The starting design is a 69-residue helical minibinder, set against a predicted transcriptional regulator of pyridoxine metabolism from Bacillales (possibly just one domain of it).

Target: MEIIPKLDDRLNEPLYLQLYAYFKREIELAGLPEQTRLPSIRYLADQLALSKTTVQMAYQQLLAEGYLESRPRSGYFVAKWITRS

Starting design: MDEELAREFLELAGDNSYLGILFQLFLEYAAGKGDDADDFRDFLRDFERHADRRQREAVEVFRRLLRAA

Predicted starting complex, target first:
């Protein structure tokens, strides 16, 4: 699994929306297959040099839209296509 | 937590889902379960660059919530 978003804080779009759009596109295009485990918020924030809040905002929106599932103590996973809304 | 500031923030946020999520993350922070205030400040700096007037007002109230927490 490769997570290489091209984020640019000079674009006319906030970073959390850019990150959200990256994951949404990767999930819809099956670059991130269903049930794939995403990195922890802390790890991804560290790797991308983003605040944890930025990553949390993106993940929470993906959860709200049915792209991700949260599993306690296990993290975030790409949802099955049936649970997507 | 300053309840009056929280009410003011939620009124400014209205139906905005992102500001609603931000407030939930703040509640976790205020309860000692979340990130530090610098993570919120960094996010707000980026968010504010693309915010309208009402959203900028919400950001200012949120900054006051952070200081009071």
């Amino acid at each position: 699994m490769e997570i290489i978003p091209k984020l640019d804080d000079r674009l006319n779009e906030p970073l959390y929306l850019q990150l959200y759009a990256y994951f949404k596109r990767e999930i819809e295009l099956a670059g991130l297959p269903e049930q794939t485990r995403l990195p922890s918020i802390r790890y991804l924030a560290d790797q991308l040099a983003l605040s944890k809040t930025t990553v949390q905002m993106a993940y929470q929106q993906l959860l709200a839209e049915g792209y991700l599932e949260s599993r306690p103590r296990s993290g975030y996973f790409v949802a099955k296509w049936i649970t997507r809304s | 937590m300053d309840e009056e500031l929280a009410r003011e923030f939620l009124e400014l946020a209205g139906d905005n889902s992102y500001l609603g999520i931000l407030f939930q993350l703040f509640l976790e922070y205020a309860a000692g379960k979340g990130d530090d205030a610098d993570d919120f400040r960094d996010f707000l700096r980026d968010f504010e660059r693309h915010a309208d007037r009402r959203q900028r007002e919400a950001v200012e109230v949120f900054r006051r919530l952070l200081r009071a927490a």

The binder leans on the target with its second and third helices. Helix 2 lays Y18, I21 and L25 against the target's Y16 and the helical stretch from Q56 to Q61. Helix 3 runs from D39, beside the target's K52, past F40, F43 and F47, to D46, R49 and H50, which meet the target's D9 to L15.

Every structure and binding outcome here comes from computational prediction, not experiment. Each mutant is built on the best design so far, called the reference, and compared with it. Residues belong to the binder unless marked as the target's.

## Mutant 1: positions 40 and 43

F40->L with F43->L is expected to hurt badly. In the reference, F40 touches the target's T53, while F43 nestles among the target's Y16, T53, T54 and M57. The mutant cannot be placed reliably. Leucine may be too small to replace these rings, though either substitution could be responsible.

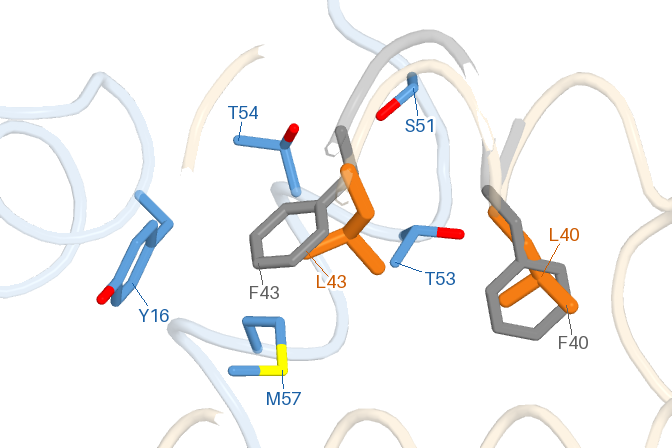
F40->L and F43->L overlaid on the reference pose near the target's Y16, T53, T54 and M57, with old side chains gray, new ones orange and target residues blue. Only one of the repeated predictions is pictured each time, with dashes for its possible hydrogen bonds; the text counts only contacts that most of the models share.

## Mutant 2: positions 43 and 47

Pairing F43->L with F47->Y is also expected to hurt severely. Both original rings lie against the target's Y16, and the mutant finds no convincing fit. Suspicion falls on L43, which both mutants share, but it has not been isolated.

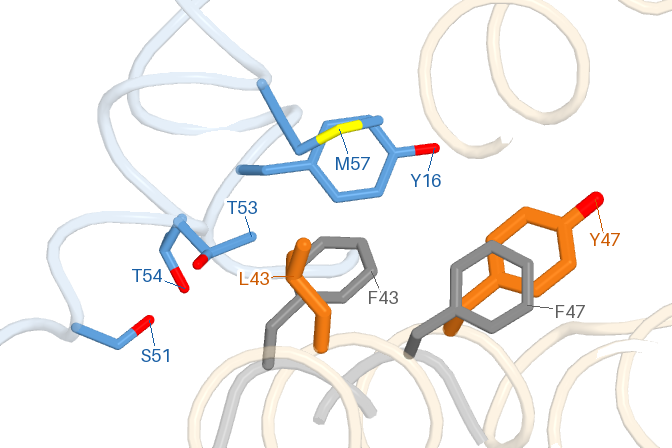
F43->L and F47->Y near the target's Y16, T53, T54 and M57.

## Mutant 3: position 18

Y18->A is expected to help a great deal. The tyrosine reaches the target's Y16, L17, M57 and Q61, whereas alanine keeps only Y16. Meanwhile, the backbone of F40 gains a hydrogen bond to the target's T53. The large ring may have been keeping the binder from seating well. This becomes the reference.

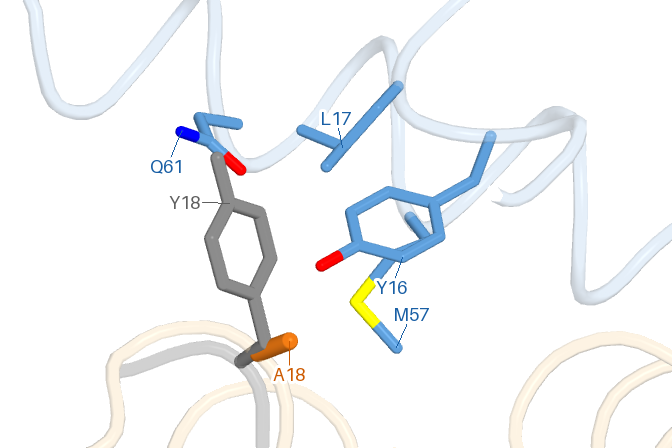
Y18->A beside the target's Y16, L17, M57 and Q61.

## Mutant 4: positions 18 and 46

A18->G with D46->E should hurt considerably, and leaves no trustworthy pose. Glycine removes the methyl group touching the target's Y16 and tends to loosen helices. Glutamate lengthens a side chain that hydrogen-bonds to the backbone of the target's L15. Either could matter.

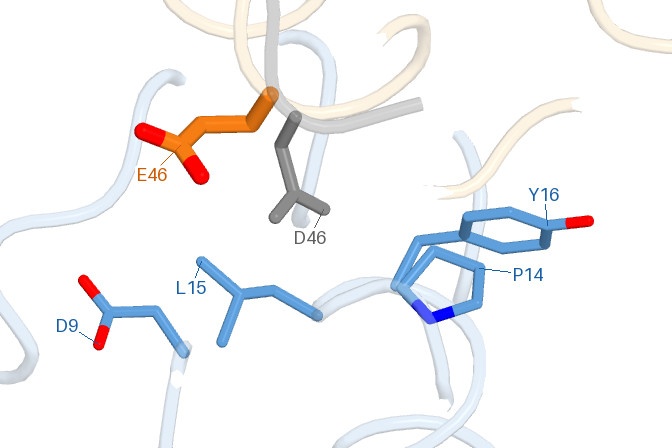
D46->E overlaid on the reference pose by the target's D9, P14, L15 and Y16.

## Mutant 5: positions 25 and 42

Together, L25->I and D42->R are expected to help. Isoleucine keeps the contact with the target's Q56 and adds its M57, a natural hydrophobic partner. Arginine rests against the target's S51, which aspartate only grazed. E28 gains a hydrogen bond to the target's Q56, although D39 loses its salt bridge to the target's K52. The credit cannot be divided, and both substitutions are carried forward.

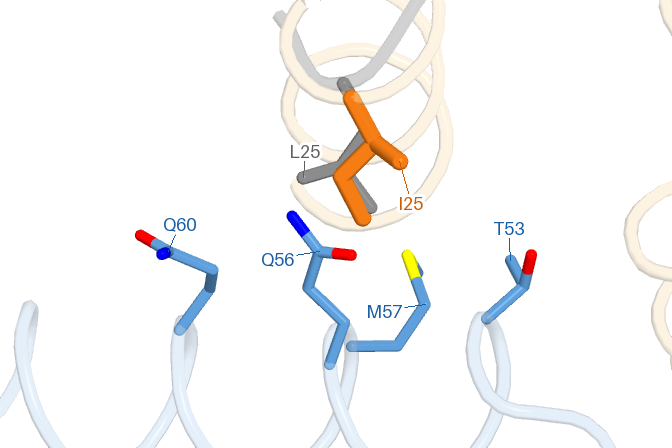
L25->I among the target's T53, Q56, M57 and Q60.

## Mutant 6: position 43

F43->P is expected to hurt heavily, with no dependable placement on the target. Proline removes the ring that spans the target's Y16, T53, T54 and M57. It also lacks the backbone hydrogen a helix needs, so it may distort helix 3.

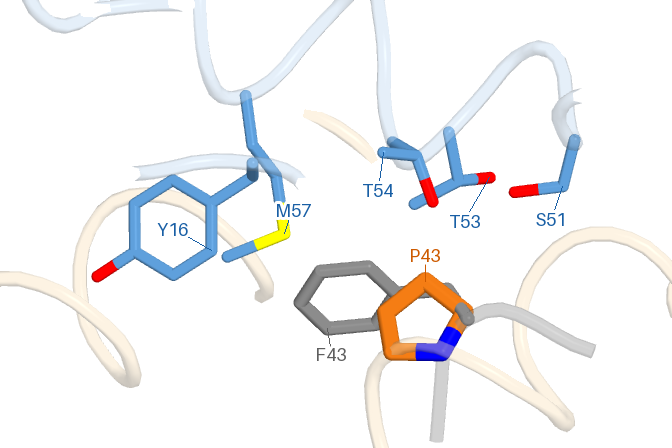
F43->P by the target's Y16, T53, T54 and M57.

## Mutant 7: positions 36 and 47

The prediction for D36->E with F47->Y is that they help. Loop position 36 has no lasting contact with the target in either form, and tyrosine meets the target's Y16 as phenylalanine did. The hydrogen bonds of D39 rearrange, its backbone now engaging the target's S51 and T53, but the contacts offer no clear explanation. Both substitutions join the reference. Tyrosine evidently fits here, which further implicates L43 in mutant 2.

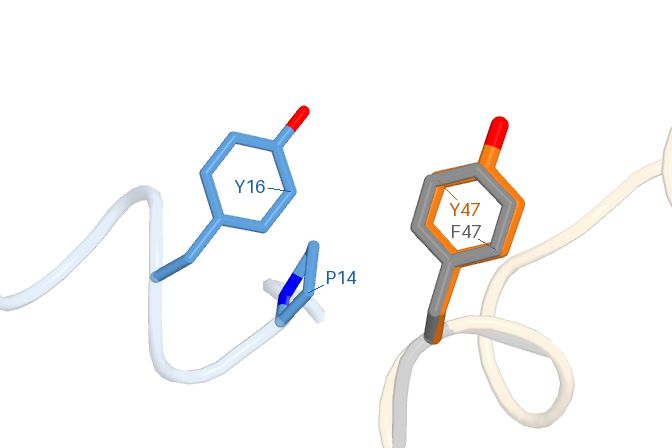
F47->Y next to the target's P14 and Y16.

## Mutant 8: positions 47 and 49

Y47->N plus R49->E is expected to hurt greatly, and the binder's position becomes uncertain. Asparagine gives up the ring against the target's Y16. Glutamate cannot donate arginine's hydrogen bond to the backbone of the target's D9, and brings negative charge near that acidic residue.

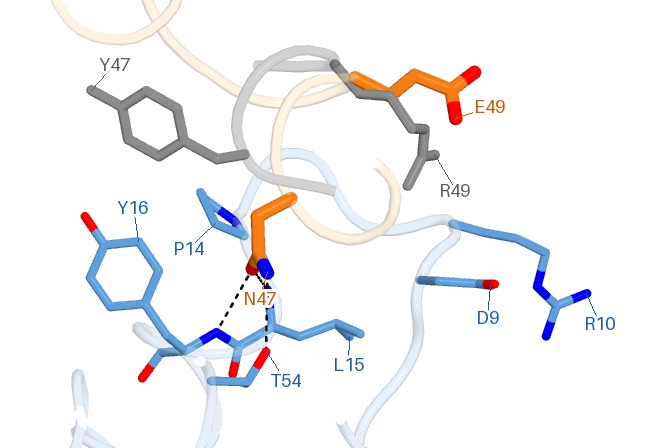
Y47->N and R49->E near the target's D9, R10, P14 and Y16.

## Mutant 9: position 22

On its own, L22->T is expected to hurt sharply. Leucine sits against the target's M57, which the shorter, more polar threonine hardly reaches. D46 also loses touch with the target's P14. Hydrophobic cover for the methionine seems important, though threonine may unsettle helix 2 as well.

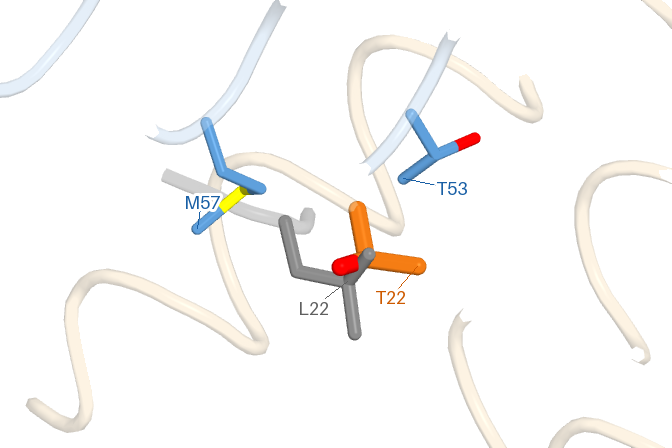
L22->T beside the target's T53 and M57.

## Mutant 10: position 47

Y47->D should hurt badly, and no credible complex emerges. A small, charged group replaces the ring against the target's Y16. Aspartate probably covers too little of that aromatic surface and is costly to shield from water.

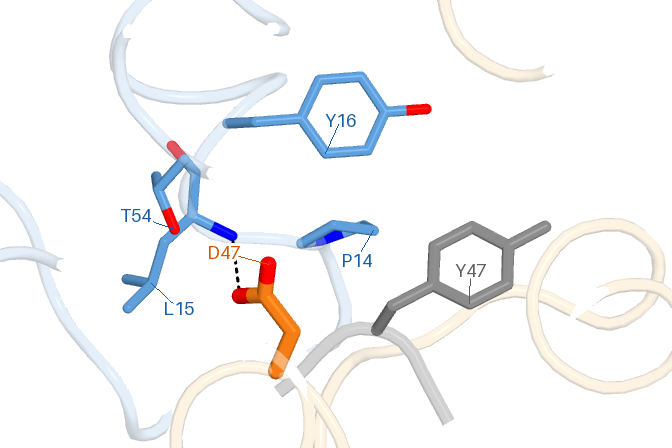
Y47->D near the target's P14, L15, Y16 and T54.

## Mutant 11: positions 21 and 35

Little change is expected from I21->M with D35->K. Methionine keeps isoleucine's contacts with the target's M57 and Q60 and extends to its Q61. Lysine stays beside the target's K52, trading a hydrogen bond to the target's T53 for one to its Q56. Both positions seem adaptable, but the reference stays.

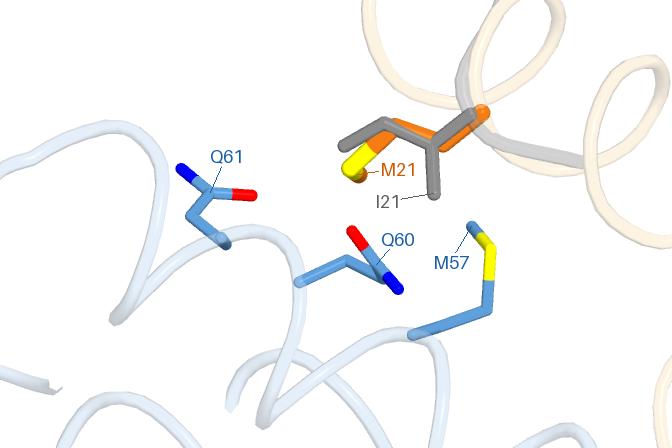
I21->M against the target's M57, Q60 and Q61.

## Mutant 12: positions 25 and 42

I25->V with R42->L is expected to hurt. Valine, a carbon shorter, still touches the target's Q56 but lets go of its M57. Leucine stays against the target's S51 but cannot make arginine's hydrogen bond to the backbone of the target's A49. This pair cannot show which loss matters.

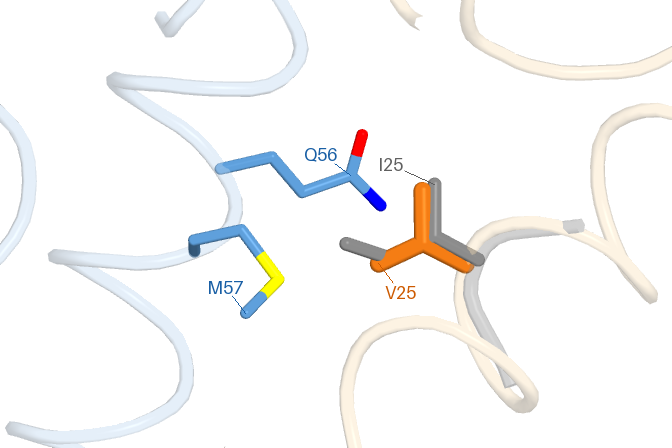
I25->V beside the target's Q56 and M57.

## Mutant 13: positions 42 and 50

R42->D and H50->Y together are expected to make little difference. Aspartate loses the bond to the target's A49 and only brushes its S51. Tyrosine keeps histidine's contacts with the target's N12, E13 and P14, adding hydrogen bonds to the backbone of the target's L11 and E13. Gain and loss may cancel, or both may be minor. Neither substitution is kept.

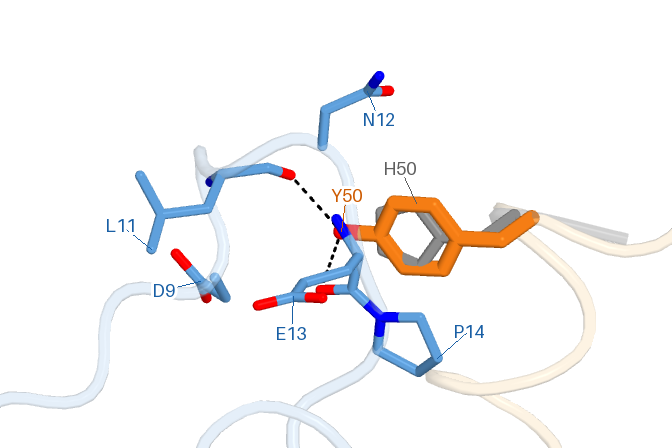
H50->Y along the target's L11, N12, E13 and P14.

## Mutant 14: positions 39 and 47

Combining D39->E with Y47->L is expected to hurt substantially. Glutamate keeps its charge, yet loses the salt bridge to the target's K52, present again in this reference, and the contacts with the target's S51. Leucine touches the target's P14 instead of its Y16. That fits a need for a ring at 47, although position 39 may share the blame.

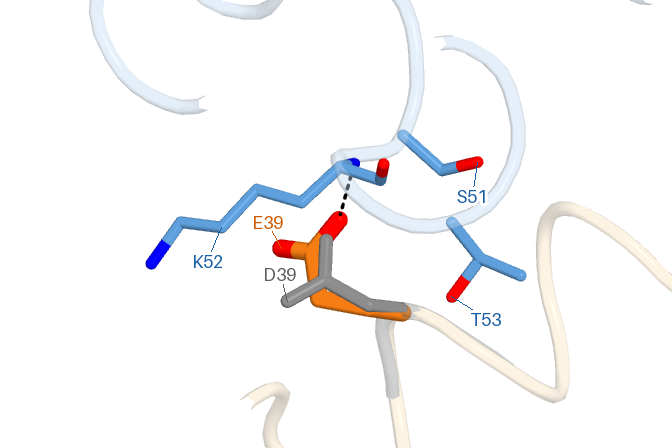
D39->E by the target's S51, K52 and T53.

## Mutant 15: position 43

F43->V alone is expected to hurt a lot. Valine still meets the target's T53 and T54 but falls short of its Y16 and M57. Being hydrophobic is apparently not enough: the side chain seems to need phenylalanine's reach across the patch, consistent with the leucine and proline mutants.

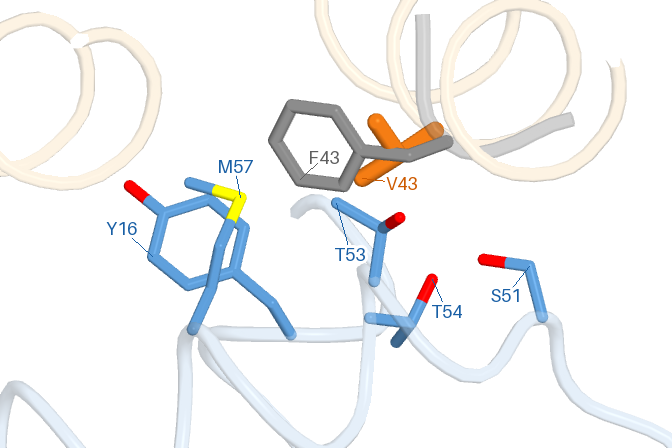
F43->V among the target's Y16, T53, T54 and M57.

## Mutant 16: positions 18 and 40

A18->F with F40->Y should hurt markedly. Phenylalanine recovers the contacts that the starting tyrosine made with the target's L17, M57 and Q61. Y40 still touches the target's T53, but the backbone hydrogen bond is gone. Given mutant 3, renewed crowding at 18 is a likely cause, though Y40 may contribute.

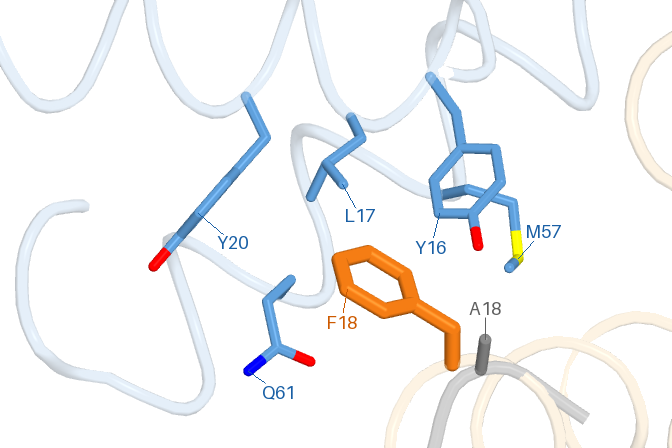
A18->F near the target's Y16, L17, Y20, M57 and Q61.

## Mutant 17: positions 40 and 46

F40->L and D46->E are together expected to hurt severely. Glutamate preserves aspartate's contacts with the target's P14 and L15. Leucine stays against the target's T53 but loses the backbone bond, and I25 slips off the target's M57. The binder may sit slightly differently, but the contacts do not single out a cause.

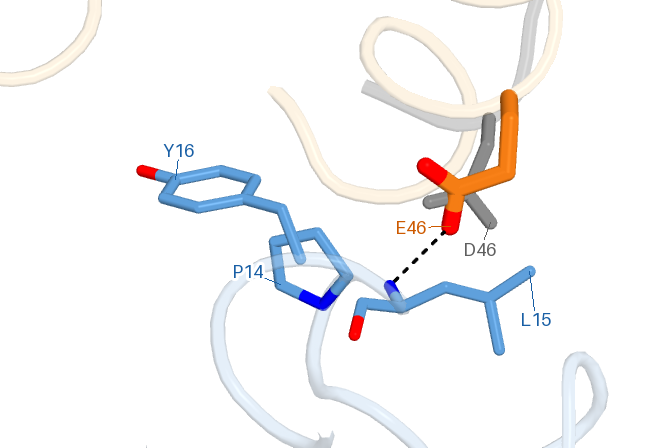
D46->E beside the target's P14, L15 and Y16.

## Mutant 18: positions 18 and 40

A18->G with F40->P is expected to hurt badly. Glycine only skims the target's Y16 and M57. Proline still touches the target's T53 but loses the backbone bond, and E28 and D39 release the target's Q56 and S51, respectively. Both new residues are poor helix formers, which may explain the wider disturbance.

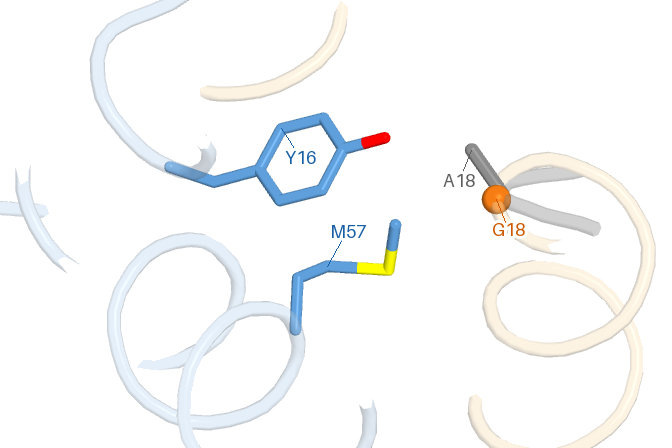
A18->G near the target's Y16 and M57.

## Mutant 19: positions 40 and 42

F40->I with R42->A is expected to leave binding about the same. Isoleucine no longer presses against the target's T53 but retains the backbone hydrogen bond. Alanine gives up the bond to the target's A49 and scarcely reaches its S51. Neither the ring at 40 nor the arginine appears essential, which hints that I25 mattered more in mutants 5 and 12. The reference is unchanged.

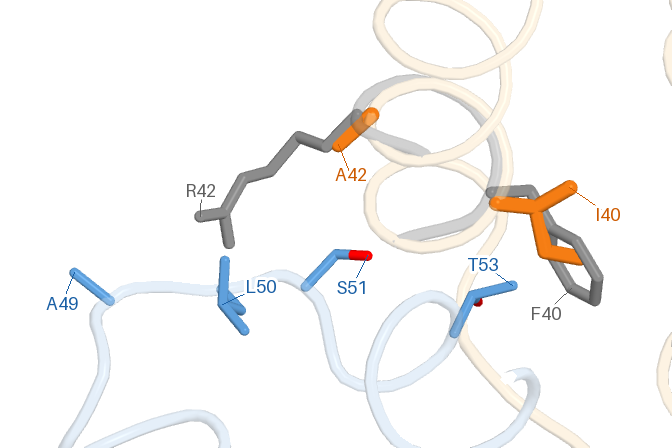
F40->I and R42->A by the target's A49, L50, S51 and T53.

## What the target wants

The best design overall is mutant 7, carrying Y18->A, L25->I, D36->E, D42->R and F47->Y. It is predicted to bind far better than the start, with a confidently modelled interface.

Final design: MDEELAREFLELAGDNSALGILFQIFLEYAAGKGDEADDFRRFLRDYERHADRRQREAVEVFRRLLRAA

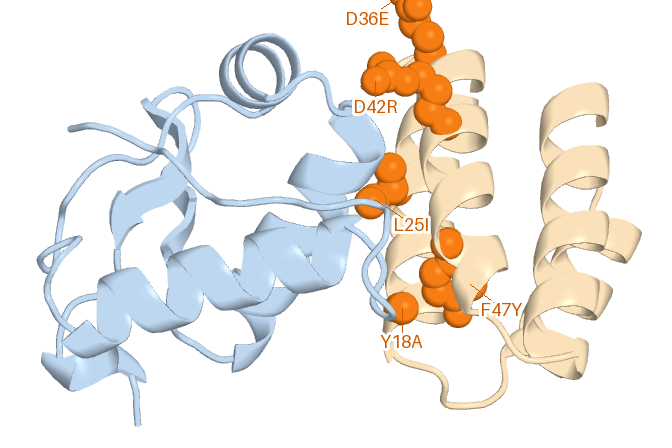
The final complex, with the target pale blue, the binder pale orange and side chains that differ from the start as orange spheres.

The predictions favor a close hydrophobic fit around the target's Y16 and M57. That means phenylalanine at 43, an aromatic ring at 47, leucine at 22 and probably isoleucine at 25. Position 18 does best with alanine, even though a ring touches more of the target.

Around this core, the favored designs keep D39 by the target's S51 to T53, D46 at the backbone of its L15, and R49 at the backbone of its D9, although these residues were only changed alongside others. Positions 21, 35, 42 and 50 appear more forgiving, and position 40 accepts isoleucine in the one pairing tried.

The predictions argue against bulk at 18, smaller or charged replacements at 22, 43 and 47, and glycine or proline in the contacting helices.